# A nanobody against a PqqD family protein

The target is a PqqD family protein from Planctobacterium marinum, and the sequence used may be one domain of it. Its binding site combines a helical face, carrying both hydrophobic and charged side chains, with a neighbouring strand and loops.

Target sequence: MGLVRQHNMENYNIALHSIVTHSGDHIASELDNEVVMMSIEQGEYYGLGRIGSAIWRLIAEPTKVEDVVSHLTGVYNVSFNQCQEETLAFIQHLNDKGLILICD

Starting nanobody (VHH) sequence: EVQLVESGGGLVQTGGSLRLSCTASGSISSFSSMGWYRQVPGTQYELVAGIYVFNFLSYEDSVKGRFTISRDNAKNTLYLQMNSLKPEDTGMYYCAGKNRSTGRDSWGQGTQVTVSS

All structures here, and all verdicts on whether binding rises or falls, come from computation rather than measurement. Residues are numbered sequentially along each chain, not by an antibody scheme. Every substitution is in the binder, and each trial is built on and compared with the reference, the best design up to that point.

## The CDR2 and CDR3 loops

Problem 1. How does the Tyr52 to Lys variant, altered in CDR2, bind compared with the reference?

Solution. It is predicted to bind far more weakly. Tyr52 rests against target His93, whereas the lysine variant has no reliable bound arrangement. Losing the ring, or bringing a positive charge near target Lys97, may be responsible.

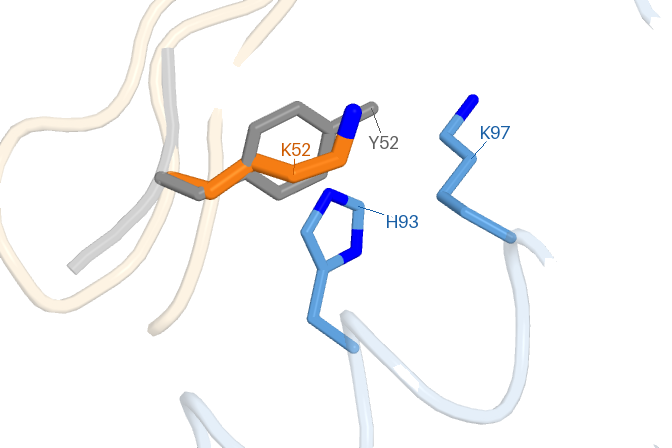
Tyr52 to Lys overlaid on the reference pose by target His93 and Lys97, with the old side chain gray, the new one orange and target residues blue. Dashes in these pictures mark polar contacts in a single prediction; the discussion ignores those that don't recur across predictions.

Problem 2. Would combining Asn55 to Ala in CDR2 with Arg100 to Ile in CDR3 give a better binder?

Solution. No, the prediction is a much worse one, with no convincing placement on the target. Asn55 only grazes target Gly47, Leu48 and Gly49, while Arg100 forms a salt bridge with target Glu86. Isoleucine cannot supply that charge pairing, but either substitution could cause the loss.

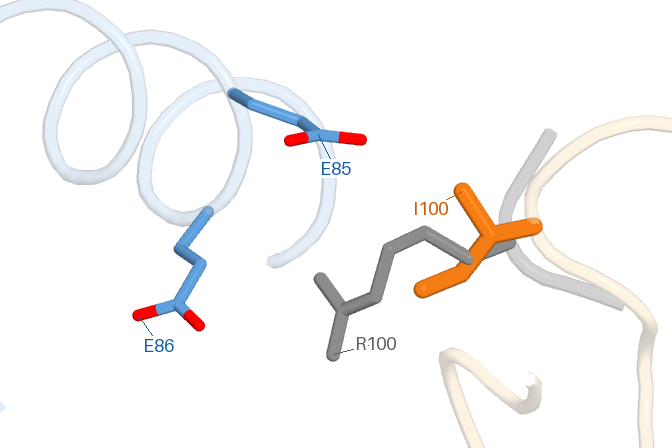
Arg100 to Ile overlaid on the reference pose, with target Glu85 and Glu86.

Problem 3. Would you expect Asp105 to Glu, in CDR3, to destabilise the complex?

Solution. No, the complex is likely stabilised. Glutamate keeps the charge and adds one methylene, yet neither residue makes lasting contact with the target. Elsewhere, binder Ser58 gains a hydrogen bond to target Glu44, so the benefit may be indirect. Glu105 is carried forward.

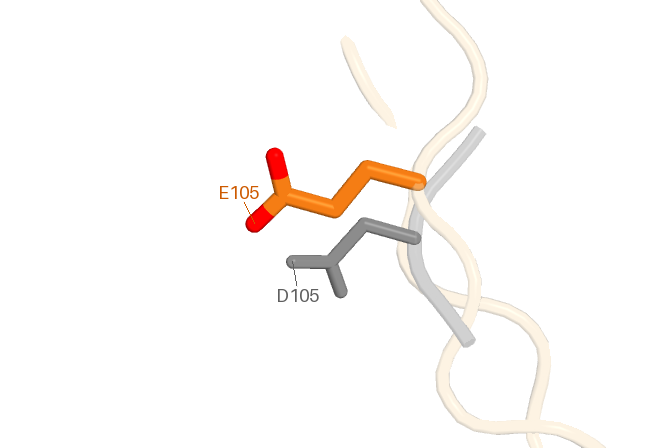
Asp105 to Glu, with no target residue near enough to draw.

Problem 4. Does Val53 to Gly in CDR2, together with Arg100 to Lys, weaken or strengthen binding?

Solution. It is predicted to weaken binding greatly, leaving the docking uncertain. In this reference, Val53 lies against target Glu86 and Ala89, and Arg100 only brushes target Glu85. Lysine preserves the charge, while glycine removes a packing side chain and loosens the backbone. That makes glycine a plausible cause, though the two effects cannot be separated.

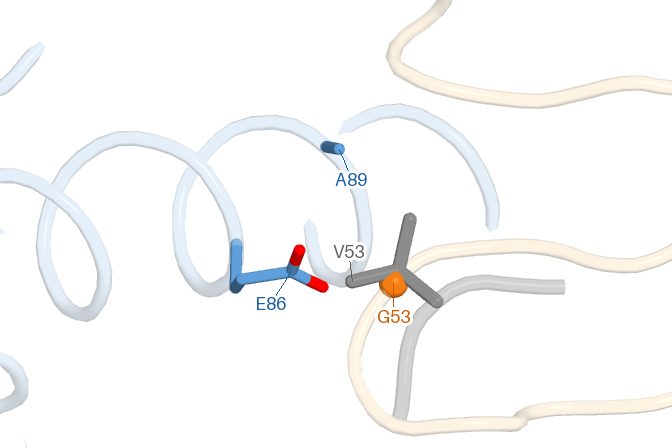
Val53 to Gly, with target Glu86 and Ala89.

Problem 5. What is the likely effect of Asn55 to Gly?

Solution. Likely a large loss in binding, with no dependable model of the complex. Asn55 makes only glancing contact with target Gly47, Leu48 and Gly49, too little to explain this. Its side chain may help shape CDR2, which would also fit the earlier result with alanine.

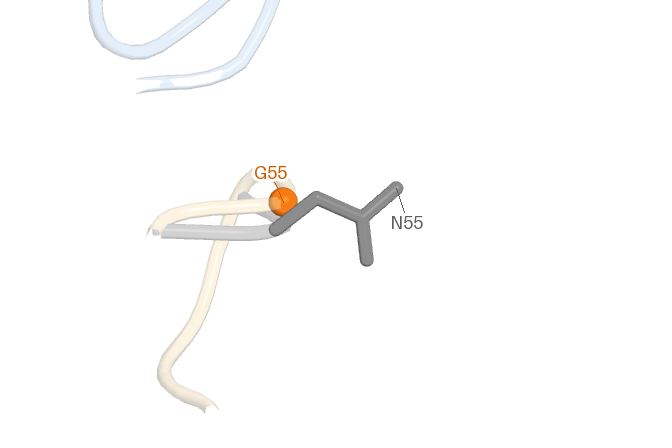
Asn55 to Gly, with no target residue within drawing range.

Problem 6. Claim: Phe56 to Met in CDR2, with Lys98 to Arg in CDR3, makes a better binder. Agree or disagree?

Solution. Agree, it is predicted to bind better. Phe56 sits against target Tyr46, Leu48, Phe90, His93, Leu94 and Leu99. Methionine, flexible but still hydrophobic, keeps these contacts except for His93 and Leu99. Neither Lys98 nor Arg98 engages the target steadily.

Elsewhere, binder Tyr52 gains a hydrogen bond to target Lys97 and binder Arg100 regains its salt bridge with target Glu86, while the bond from binder Ser58 to target Glu44 disappears. Neither substitution can be credited alone, and both are carried forward.

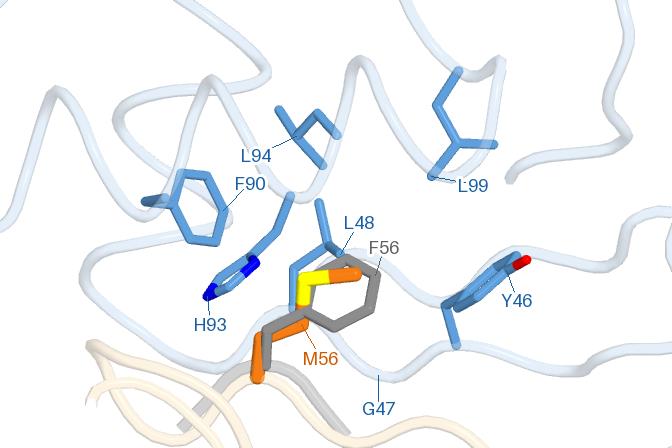
Phe56 to Met among target Tyr46, Leu48, Phe90, His93, Leu94 and Leu99.

## CDR2 between the helices and the strand

Problem 7. How does a variant with both Tyr52 to Ile and Leu57 to Ile bind compared with the reference?

Solution. It is expected to bind far more weakly, and no trustworthy complex emerges. Isoleucine lacks both the ring that Tyr52 lays on target His93 and the hydroxyl that can bond to target Lys97. Leu57 pairs with target Gly47 through a backbone hydrogen bond, which isoleucine could in principle keep. The tyrosine is the more obvious loss, but is not isolated here.

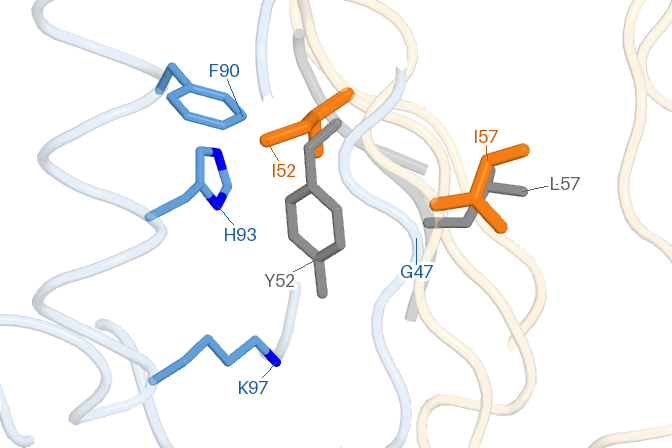
Tyr52 to Ile and Leu57 to Ile, with target Gly47, Phe90, His93 and Lys97.

Problem 8. Would Val53 to Leu give a better binder than the reference?

Solution. No, a far worse one is predicted. Val53 nestles against target Ala89 and Phe90, while the leucine variant finds no clear binding position. Both side chains are hydrophobic, so shape is the likely issue: leucine is longer and branches farther from the backbone, and may not fit so close to the helix.

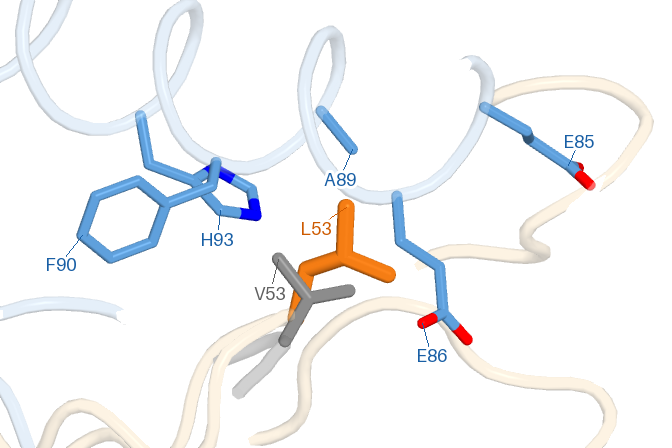
Val53 to Leu overlaid on the reference pose, with target Glu86, Ala89, Phe90 and His93.

Problem 9. Would you expect Leu57 to Asn to destabilise the complex?

Solution. Yes, it is likely destabilised severely, with no reliable docking. Leu57 bonds to target Gly47 through backbone atoms that asparagine also has, so the contacts alone do not explain the result. Leucine may help hold this stretch in the shape needed to pair with the target strand.

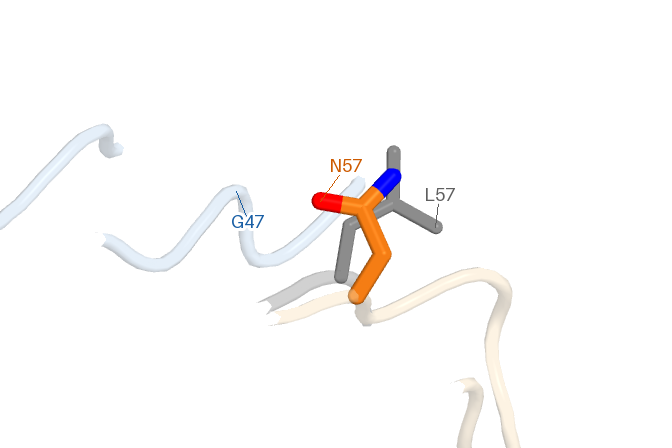
Leu57 to Asn, with target Gly47.

Problem 10. Does Tyr52 to Asp, together with Val53 to Lys, weaken or strengthen binding?

Solution. It weakens predicted binding sharply, and the bound arrangement becomes uncertain. The pair removes the tyrosine's contacts with target His93 and Lys97 and the valine's with target Ala89 and Phe90. Target Lys97 and Glu86 offer opposite charges nearby, but any attraction apparently fails to replace close packing. Either substitution may be responsible.

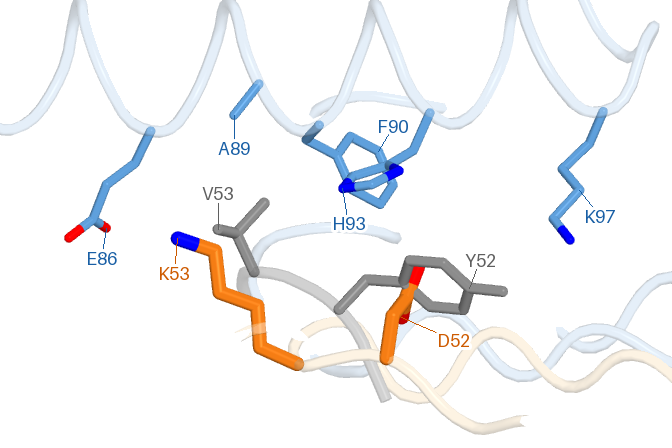
Tyr52 to Asp and Val53 to Lys, with target Glu86, Ala89, Phe90, His93 and Lys97.

Problem 11. What is the likely effect of Phe54 to Ile with Leu57 to Arg, both in CDR2?

Solution. Likely a large loss in binding, with no credible complex. Phe54 fills a largely hydrophobic pocket formed by target Ile51, Ile55, Glu86, Thr87 and Phe90, which the smaller isoleucine may fill poorly. Arginine meanwhile puts a charge where Leu57 pairs with target Gly47. Their shares of the loss are unknown.

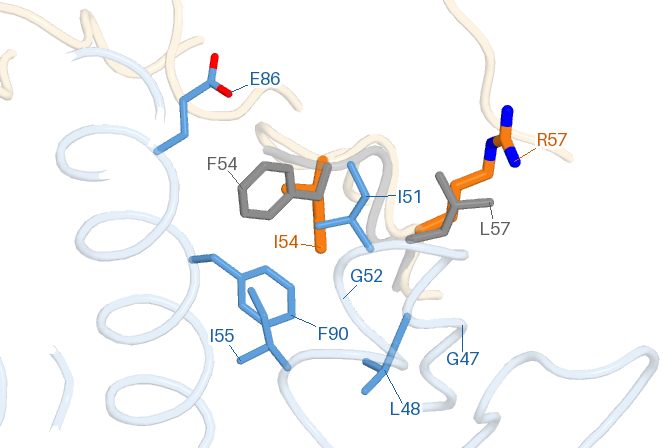
Phe54 to Ile and Leu57 to Arg overlaid on the reference pose, with target Gly47, Ile51, Ile55, Glu86 and Phe90.

Problem 12. Claim: the Val53 to Thr variant is a better binder than the reference. Agree or disagree?

Solution. Agree, its computed binding is better. Valine packs against target Ala89 and Phe90, whereas threonine packs against target Glu86 and hydrogen bonds to the backbone of target Glu86 and Phe90. It has nearly valine's shape, with a hydroxyl replacing one methyl, so it probably adds polar contacts without needing more room. Thr53 is carried forward.

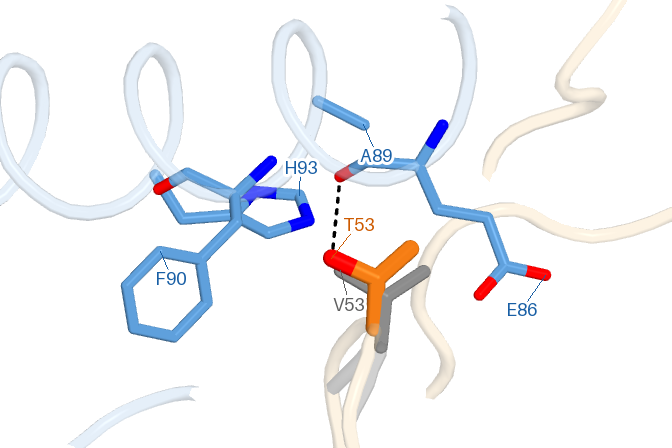
Val53 to Thr, with target Glu86, Ala89, Phe90 and His93.

## CDR1 and CDR2 on the helical face

Problem 13. How does the Ser33 to Asn variant, altered in CDR1, bind compared with the reference?

Solution. It is predicted to bind more weakly. Ser33 lightly touches target His93, and asparagine makes no persistent target contact. Binder Ser32 also loses its backbone hydrogen bond to His93, and binder Tyr52 stops packing against target Lys97. The larger side chain may nudge its neighbours out of place.

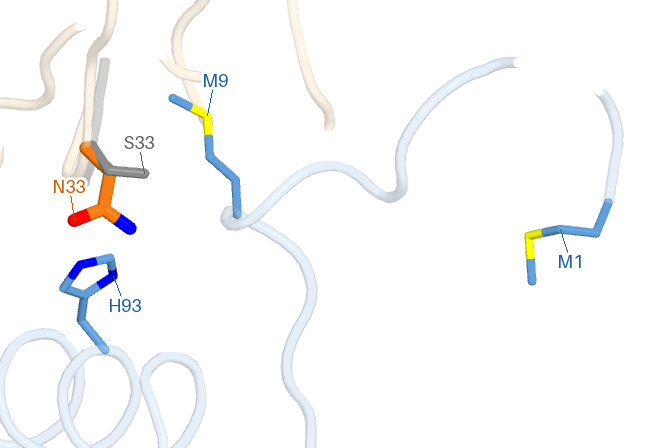
Ser33 to Asn, with target Met1, Met9 and His93.

Problem 14. Would Thr53 to Trp give a better binder than the reference?

Solution. No, it is predicted to be much worse and has no well-defined place on the target. Tryptophan removes the hydroxyl that bonds to the backbone of target Glu86 and Phe90, and adds a bulky double ring. As with leucine, crowding against the helix is a reasonable inference.

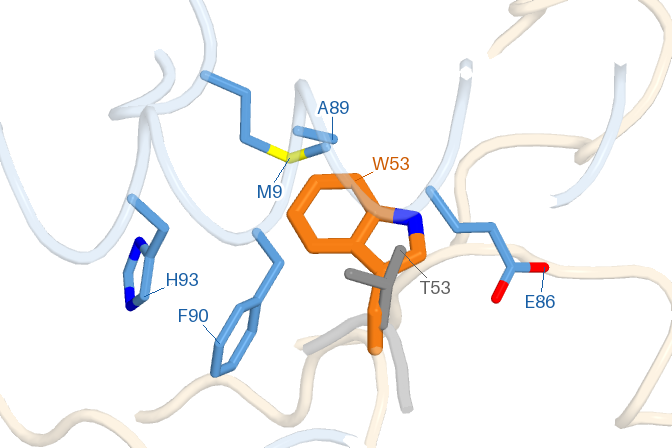
Thr53 to Trp, with target Glu86, Ala89, Phe90 and His93.

Problem 15. Would you expect Tyr52 to Trp to destabilise the complex?

Solution. Yes, it is likely destabilised greatly. Tyr52 packs against target His93 and Lys97 and hydrogen bonds to the latter. Tryptophan packs against and hydrogen bonds to His93, but loses Lys97, and the binder shifts. Binder Met56 now touches His93, while binder Ser32 loses its bond to that residue. Aromatic character alone seems insufficient, and tyrosine's size and hydroxyl may both matter.

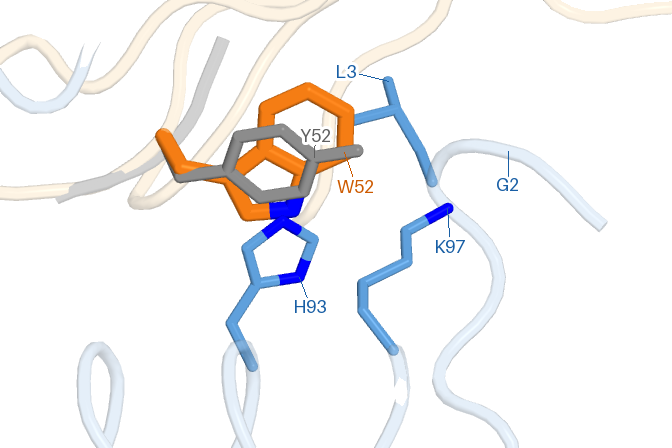
Tyr52 to Trp, with target Gly2, Leu3, His93 and Lys97.

Problem 16. Does Phe54 to His weaken or strengthen binding?

Solution. It is expected to weaken binding greatly, with no secure placement of the binder. Histidine keeps a flat ring, but is smaller and more polar than phenylalanine. Burying its nitrogens among target Ile51, Ile55 and Phe90 is probably costly. Together with the isoleucine variant, this suggests the pocket needs both bulk and hydrophobicity.

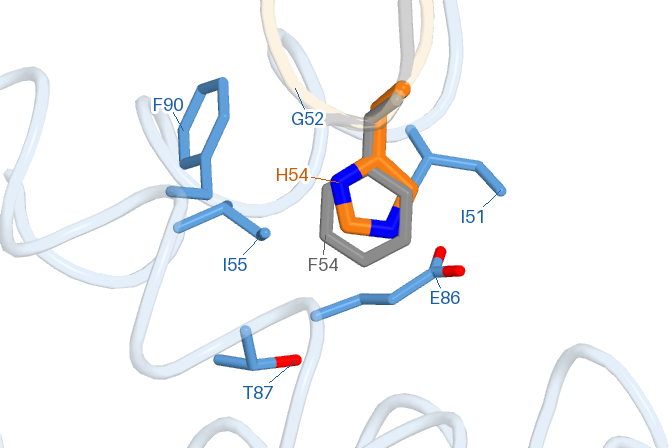
Phe54 to His overlaid on the reference pose, with target Ile51, Ile55, Glu86, Thr87 and Phe90.

## The assembled interface

The best design comes from trial 12 and carries Val53 to Thr, Phe56 to Met, Lys98 to Arg and Asp105 to Glu. It is predicted to bind far better than the starting nanobody, and its interface is modelled with confidence.

Final sequence: EVQLVESGGGLVQTGGSLRLSCTASGSISSFSSMGWYRQVPGTQYELVAGIYTFNMLSYEDSVKGRFTISRDNAKNTLYLQMNSLKPEDTGMYYCAGRNRSTGRESWGQGTQVTVSS

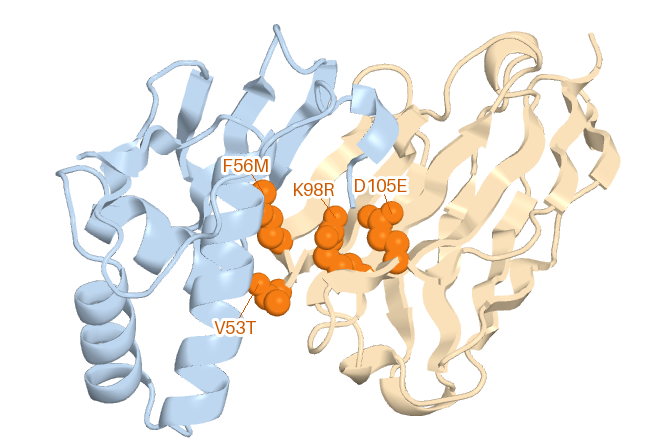
The whole final complex, with the target pale blue, the binder pale orange and side chains that differ from the start as orange spheres.

The predictions favor an interface carried by CDR2. On the helical face, they favor binder Tyr52 against target His93 and Lys97, a small branched residue at 53, best of all threonine, and Phe54 in the pocket by target Ile51, Ile55 and Phe90. Position 56 covers target Tyr46, Leu48, Phe90 and Leu94 with a hydrophobic side chain, methionine in the best design.

Along the strand, binder Leu57, Tyr59 and Asp61 pair backbone to backbone with target Gly47, Tyr45 and Gly43, while binder Ser58 and Lys64 rest on target Tyr46 and Tyr45. At the edges, binder Ser32 bonds to target His93 and binder Arg100 forms a salt bridge with target Glu85, though Arg100 was never changed alone.

The predictions argue against replacing Tyr52, enlarging position 53 or 33, and making position 54 smaller or polar. They also favor keeping Asn55 and Leu57, whose side chains appear to matter more than their direct contacts suggest.